Designing a minibinder against a KTSC domain-containing protein

The starting design is a helical minibinder of 79 residues that lays its first two helices against the target, a KTSC domain-containing protein from Bacillota. All structures here are computed, and every verdict on binding comes from a prediction about the interface, not a measurement.

Starting design: SNEFRALSRVALEELAAVLAQAMRRGDDERARSVIRQAAEQYGEFFSDRVKDLIVEAVESDDLEEKVEELVRALREEAR

Target: MRRYILANPMIRSAGYDAQRQVLEMEFASDGQICQFDNVPEEIWYRFRSHHLPALFFQHFIMGHYPERKMQEIG

Co-folded model of the target and the binder:
Amino acid sequence: MRRYILANPMIRSAGYDAQRQVLEMEFASDGQICQFDNVPEEIWYRFRSHHLPALFFQHFIMGHYPERKMQEIG
Amino acid sequence: SNEFRALSRVALEELAAVLAQAMRRGDDERARSVIRQAAEQYGEFFSDRVKDLIVEAVESDDLEEKVEELVRALREEAR
């Protein structure tokens, strides 16, 4: 999945697969990559346009959609 | 809860950083948009002190002074 780099202190990058409705997010604190299932495209657009994307994520995405932690490459 | 505490810290840190950037660029419209969004959507995650400063900044003609005061408070509470 392609991710876009964010100029944000908490989210390093994020991407969305509209066909699968999967949002992928890379956290700046530890490099953890997570996927969120069943995310409507509208939520992705709101996230992309939001002035506070980390807060948007925490308030509207985290805990609202099934979450999977991705294995780190190591 | 741990999630509420984590969200409160994210709100404080992100809002301060985004506002500070807008003020460094002289982008008053961005600062007002960010403050308004914080007030409208995220007020429950801020202390009474921060909520009061947000309202003052939204209503103020002296945006620069009020945003500086708000950023200072956000950074202090995020410690």

On binder helix 1, Leu7, Val10 and Ala11 gather around Leu55 in a target helix, the first two also reaching target Gln58. Binder Glu14 hydrogen-bonds to target Asn8 and to the backbone of Ala54 and Leu55. The same binder helix meets the target's loops, with Glu13 against Met10, Ala17 against Pro9, and Leu15 and Val18 against Leu52.

On binder helix 2, Ser33, Val34 and Gln37 lie around target His51. Binder Gln37 and Tyr42 both hydrogen-bond to target His50, and binder Phe45 rests on target His59. Each edit is made in the binder and compared with the working design, meaning the best so far.

Design 1. What does Glu13Val do on helix 1? Result: It is predicted to be beneficial and enters the working design. The glutamate lies against target Met10, whereas the shorter valine only grazes it. No new contact explains the gain, though removing a charge beside a nonpolar side chain may help.

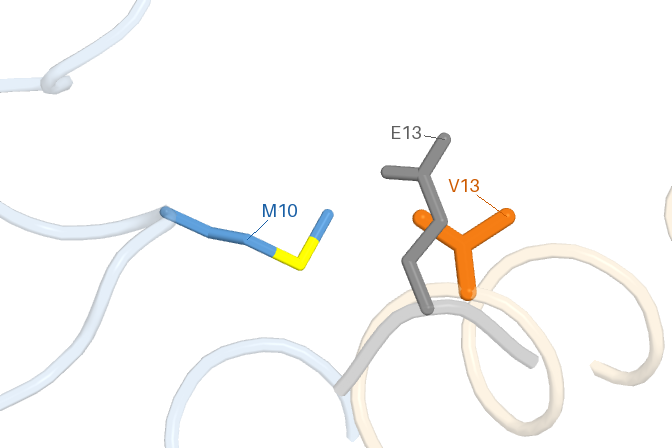
Glu13Val near target Met10, with the old side chain in gray, the new one in orange and the target residue in blue. The close-ups each come from a single predicted structure, whose polar contacts are dashed; only those that persist from model to model count as bonds in the text.

Design 2. How does Ala22Arg, further along helix 1, compare? Result: The prediction is neutral, so Ala22 stays. Neither side chain keeps in contact with the target. Elsewhere, binder Arg30 comes to rest on target His51, without any clear advantage.

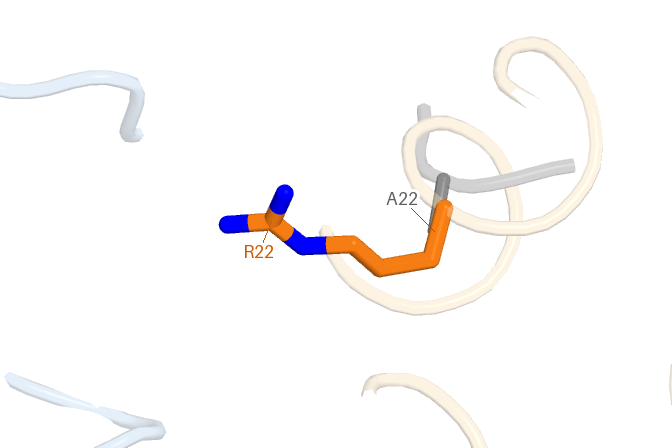
Ala22Arg, with no target residue close enough to draw.

Design 3. What follows from Ala6Arg, early in helix 1? Result: This edit is predicted to be beneficial, and it is kept. Alanine has no lasting contact here, while arginine hydrogen-bonds to target Gln58. Its long side chain and hydrogen-bond donors probably let it engage a polar group beyond alanine's reach.

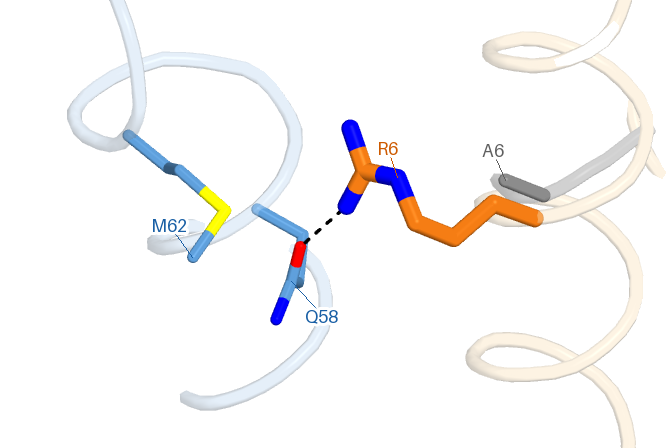
Ala6Arg with target Gln58 and Met62.

Design 4. What is the effect of Ala73Val on helix 4? Result: It is predicted to be neutral and is set aside. Position 73 makes no stable contact with the target in either form. Binder Val34 loses its contact with target Leu52, at no evident cost.

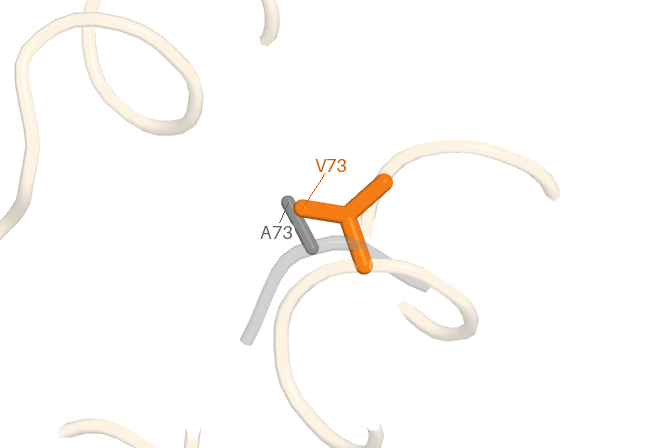
Ala73Val, with no target residue within drawing range.

Design 5. How does Glu14Met fare on helix 1? Result: It is predicted to be strongly deleterious, and Glu14 is retained. The glutamate hydrogen-bonds to target Asn8 and the backbone of Ala54 and Leu55, while touching Met10, Leu52 and Ala54. With methionine, the binder cannot be placed reliably on the target. Ala54 and Leu55 lie at the start of a helix, where exposed backbone NH groups commonly welcome a carboxylate. Methionine is similar in length but a poor hydrogen-bond acceptor, so the likely cause is the loss of a polar anchor.

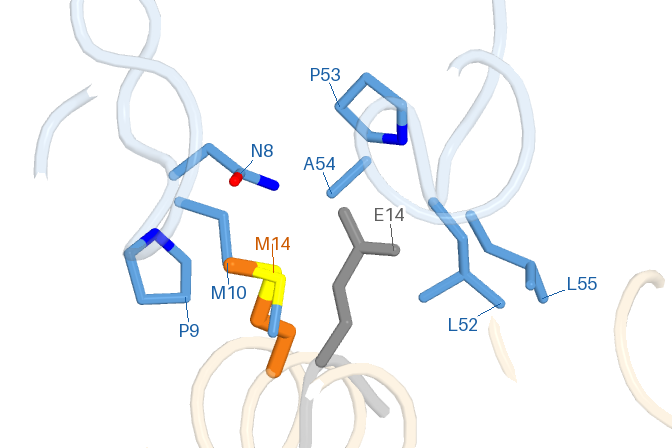
Glu14Met laid onto the earlier design's pose, with target residues including Asn8, Met10, Leu52, Ala54 and Leu55.

Design 6. What happens with Gln37His on helix 2? Result: A neutral effect is predicted, and the working design keeps Gln37. Glutamine touches target His50 and His51, hydrogen-bonding to the first and to the backbone of the second. Histidine retains only the packing against His51. Meanwhile, binder Ser33 trades its packing on His51 for a hydrogen bond, binder Phe45 meets target Leu55, and binder Val34 leaves target Leu52. These gains and losses may roughly cancel.

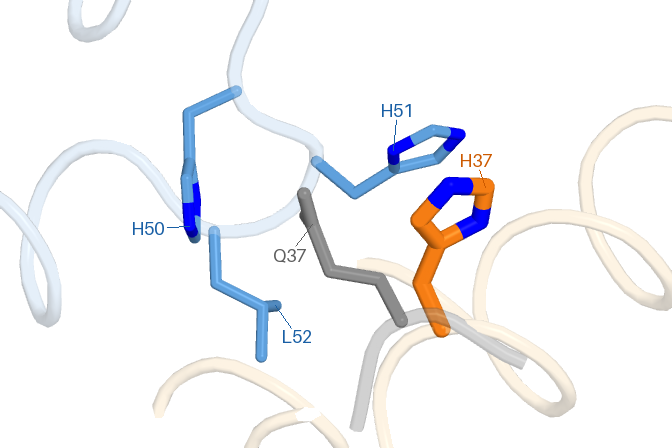
Gln37His with target His50, His51 and Leu52.

Design 7. What does Ser33Ala do, one turn earlier on helix 2? Result: The edit is predicted to be beneficial and is carried forward. Both side chains sit against target His51, so the contacts alone do not explain the difference. Alanine favors a helix more than serine does, and its methyl group may suit the histidine ring without the cost of partly burying a hydroxyl.

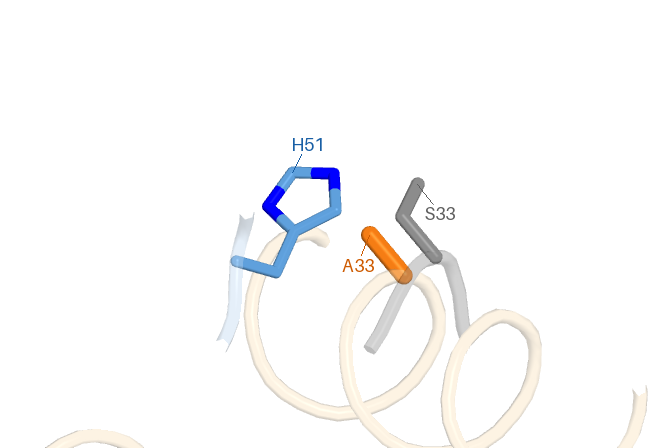
Ser33Ala beside target His51.

Design 8. How does Leu15Ile on helix 1 compare? Result: It is predicted to be deleterious, so Leu15 stays. Both isomers contact target Leu52, and both are hydrophobic, which points to shape as a possible cause. Isoleucine branches closer to the backbone and may fit less comfortably against the target or within its own helix.

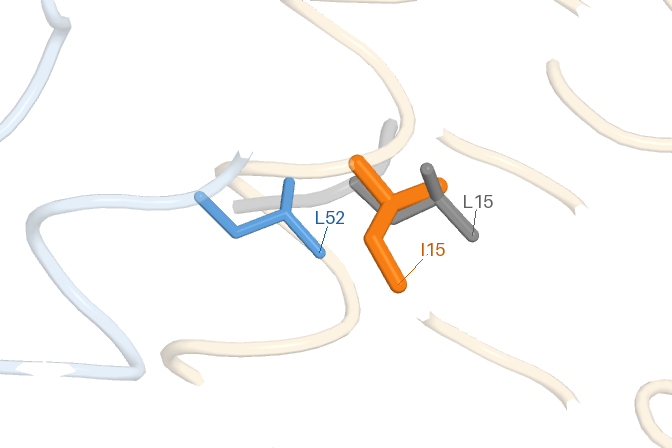
Leu15Ile beside target Leu52.

Design 9. What comes of Ile35Met on helix 2? Result: The change is predicted to be neutral and is not adopted. Although its neighbor at position 34 is in the interface, position 35 has no consistent target contact with either hydrophobic side chain.

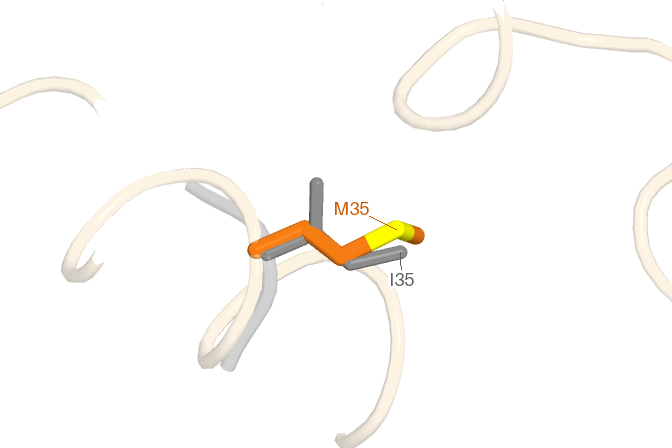
Ile35Met, with no target residue near enough to show.

Design 10. What is the effect of Arg30Lys on helix 2? Result: The predicted effect is neutral, leaving Arg30 in place. Arginine brushes target Ala7, whereas lysine hydrogen-bonds to target His51, and binder Val34 loses touch with target Leu52. The new bond may be offset by that loss, or may be worth little in competition with water.

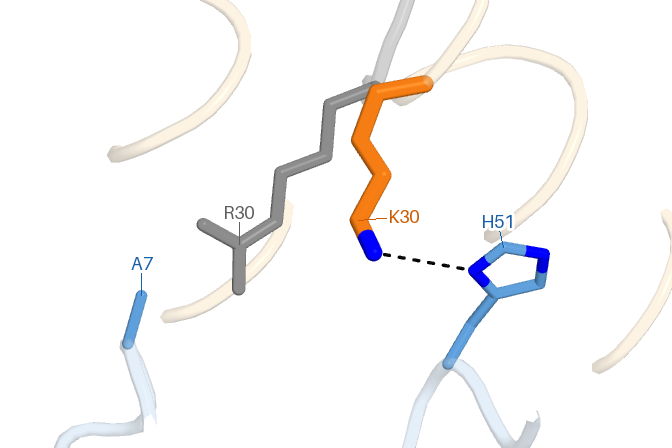
Arg30Lys with target Ala7 and His51.

Design 11. How does Val34Thr fare on helix 2? Result: It is predicted to be beneficial, and Thr34 joins the working design. Valine and threonine both nestle against target His51 and Leu52. Threonine keeps the branched shape but replaces a methyl with a hydroxyl, which may better suit a site bordered by a polar histidine. No new hydrogen bond to the target appears at this position, so that explanation is tentative.

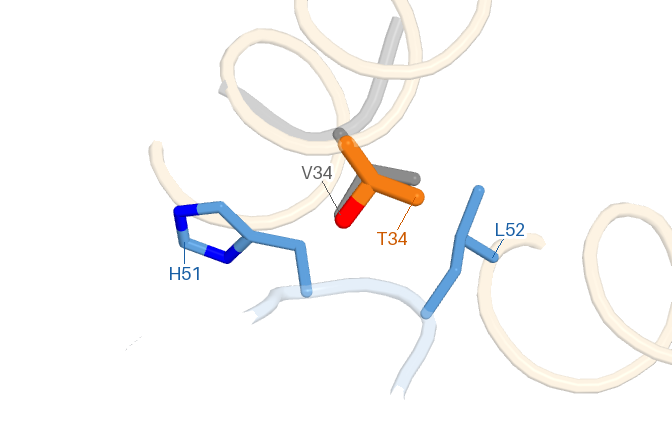
Val34Thr with target His51 and Leu52.

Design 12. What does Val50Ser do on helix 3? Result: The prediction is neutral, and binder Val50 remains. Serine is smaller and more polar, but neither residue engages the target in a sustained way, which probably explains why so little changes.

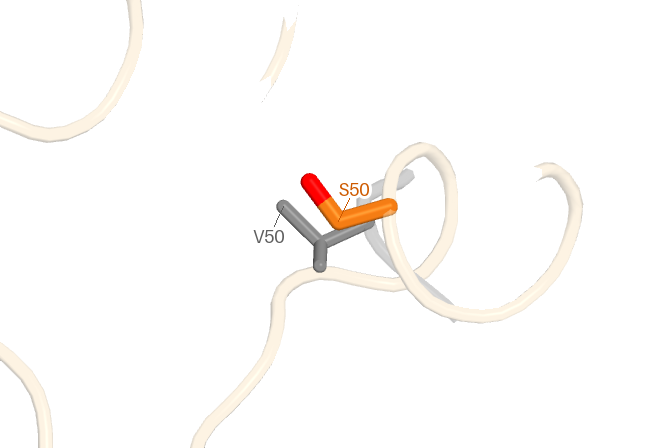
Val50Ser, with no target residue close enough to appear.

Design 13. What happens with Phe4Thr, near the start of helix 1? Result: This edit is predicted to be neutral and is left out. Neither the aromatic ring nor the smaller threonine holds a contact with the target, so the ring seems to add little to the modelled binding.

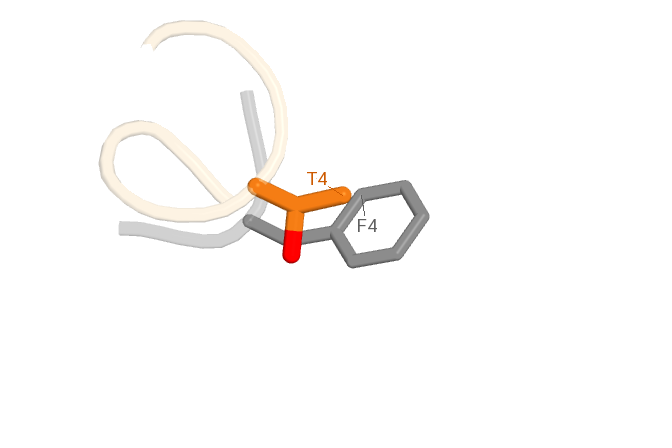
Phe4Thr, with no target residue in drawing range.

Design 14. What follows from Leu15Tyr on helix 1? Result: A strongly deleterious effect is predicted, and the working design keeps Leu15. Leucine rests against target Leu52, but the tyrosine variant has no dependable bound arrangement. Its bulky ring and hydroxyl may not be accommodated. Taken with Leu15Ile, this suggests a site sensitive to both size and shape.

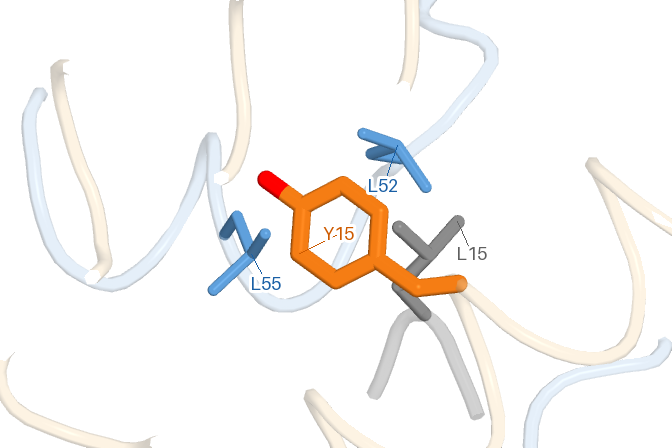
Leu15Tyr with target Leu52 and Leu55.

Design 15. How does Glu44Gln on helix 2 compare? Result: It is predicted to be neutral, so Glu44 stays. The edit removes a negative charge while nearly preserving shape, and neither side chain has a regular partner on the target.

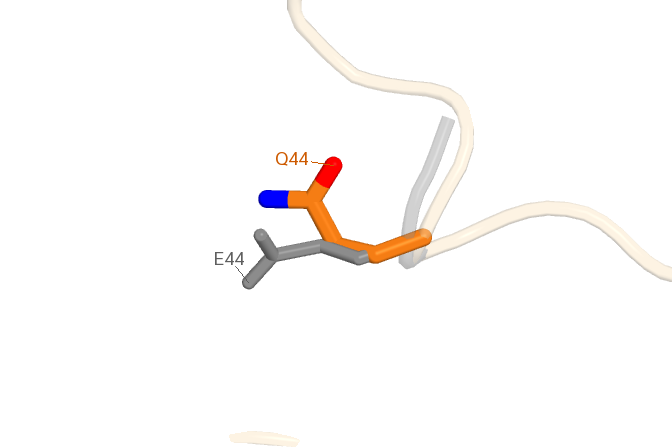
Glu44Gln, with no target residue near enough to draw.

Design 16. What does Glu14Lys do on helix 1? Result: The edit is predicted to be strongly deleterious and is discarded. Glutamate makes its hydrogen bonds to target Asn8 and the Ala54 and Leu55 backbone, flanked by Met10, Leu52 and Pro53. With lysine, the binder's placement becomes uncertain. Lysine's charged amine cannot accept hydrogen bonds, and it would face the partly positive end of the target helix. Since uncharged methionine also fares badly, the missing carboxylate is the simplest explanation for both.

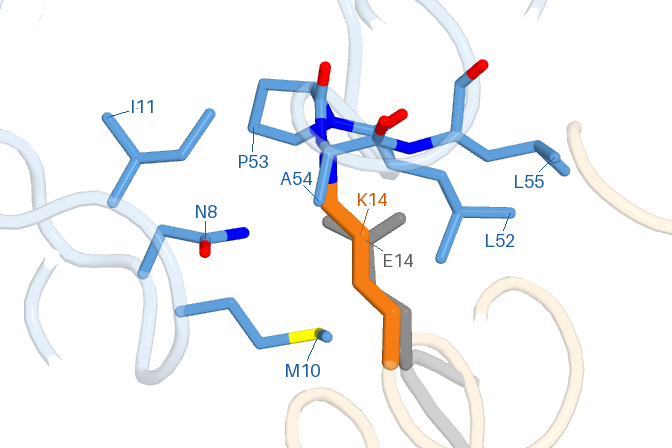
Glu14Lys laid onto the earlier design's pose, with target residues including Asn8, Met10, Pro53, Ala54 and Leu55.

The best design overall is Design 11, which carries Ala6Arg + Glu13Val + Ser33Ala + Val34Thr. It is predicted to bind far better than the starting design, and its interface is modelled with confidence.

Final design: SNEFRRLSRVALVELAAVLAQAMRRGDDERARATIRQAAEQYGEFFSDRVKDLIVEAVESDDLEEKVEELVRALREEAR

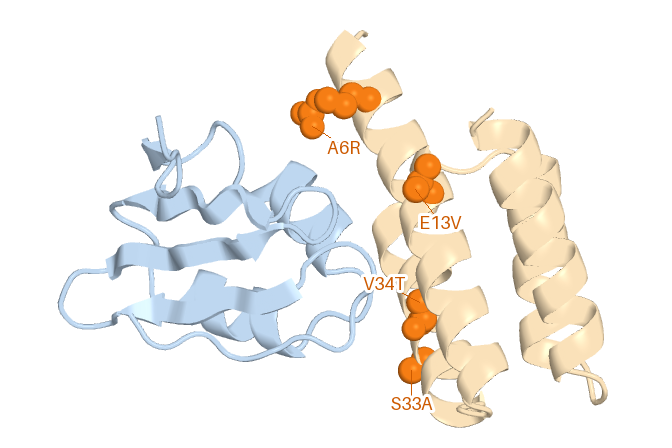
The whole final complex, with the target in pale blue, the binder in pale orange and the side chains that differ from the start as orange spheres.

What does this target want from a binder? Above all, the predictions favor glutamate at binder position 14, hydrogen-bonded to target Asn8 and the backbone of Ala54 and Leu55, with leucine at position 15 against target Leu52. In the final model, nonpolar binder residues surround this pair: Val10 and Ala11 cover target Leu55, Leu7 meets Gln58 and His59, and Ala17 and Val18 meet Pro9, although no edit tests them. Also on helix 1, the predictions prefer arginine to alanine at position 6, where it reaches target Gln58, and valine to glutamate at position 13.

On helix 2, they favor small side chains beside target His51, namely alanine at 33 and threonine at 34. Binder Gln37 and Tyr42 hydrogen-bond to target His50, and in the final model binder Arg30 bonds to the backbone of target Ala7. Histidine at 37 and lysine at 30 are tolerated, while Tyr42 is untested.

The predictions argue against replacing Glu14 with a nonpolar or positive side chain, and against early branching or a bulky ring at position 15. The edits tried at binder positions 4, 22, 35, 44, 50 and 73, none of which keeps a contact with the target, offer no predicted gain.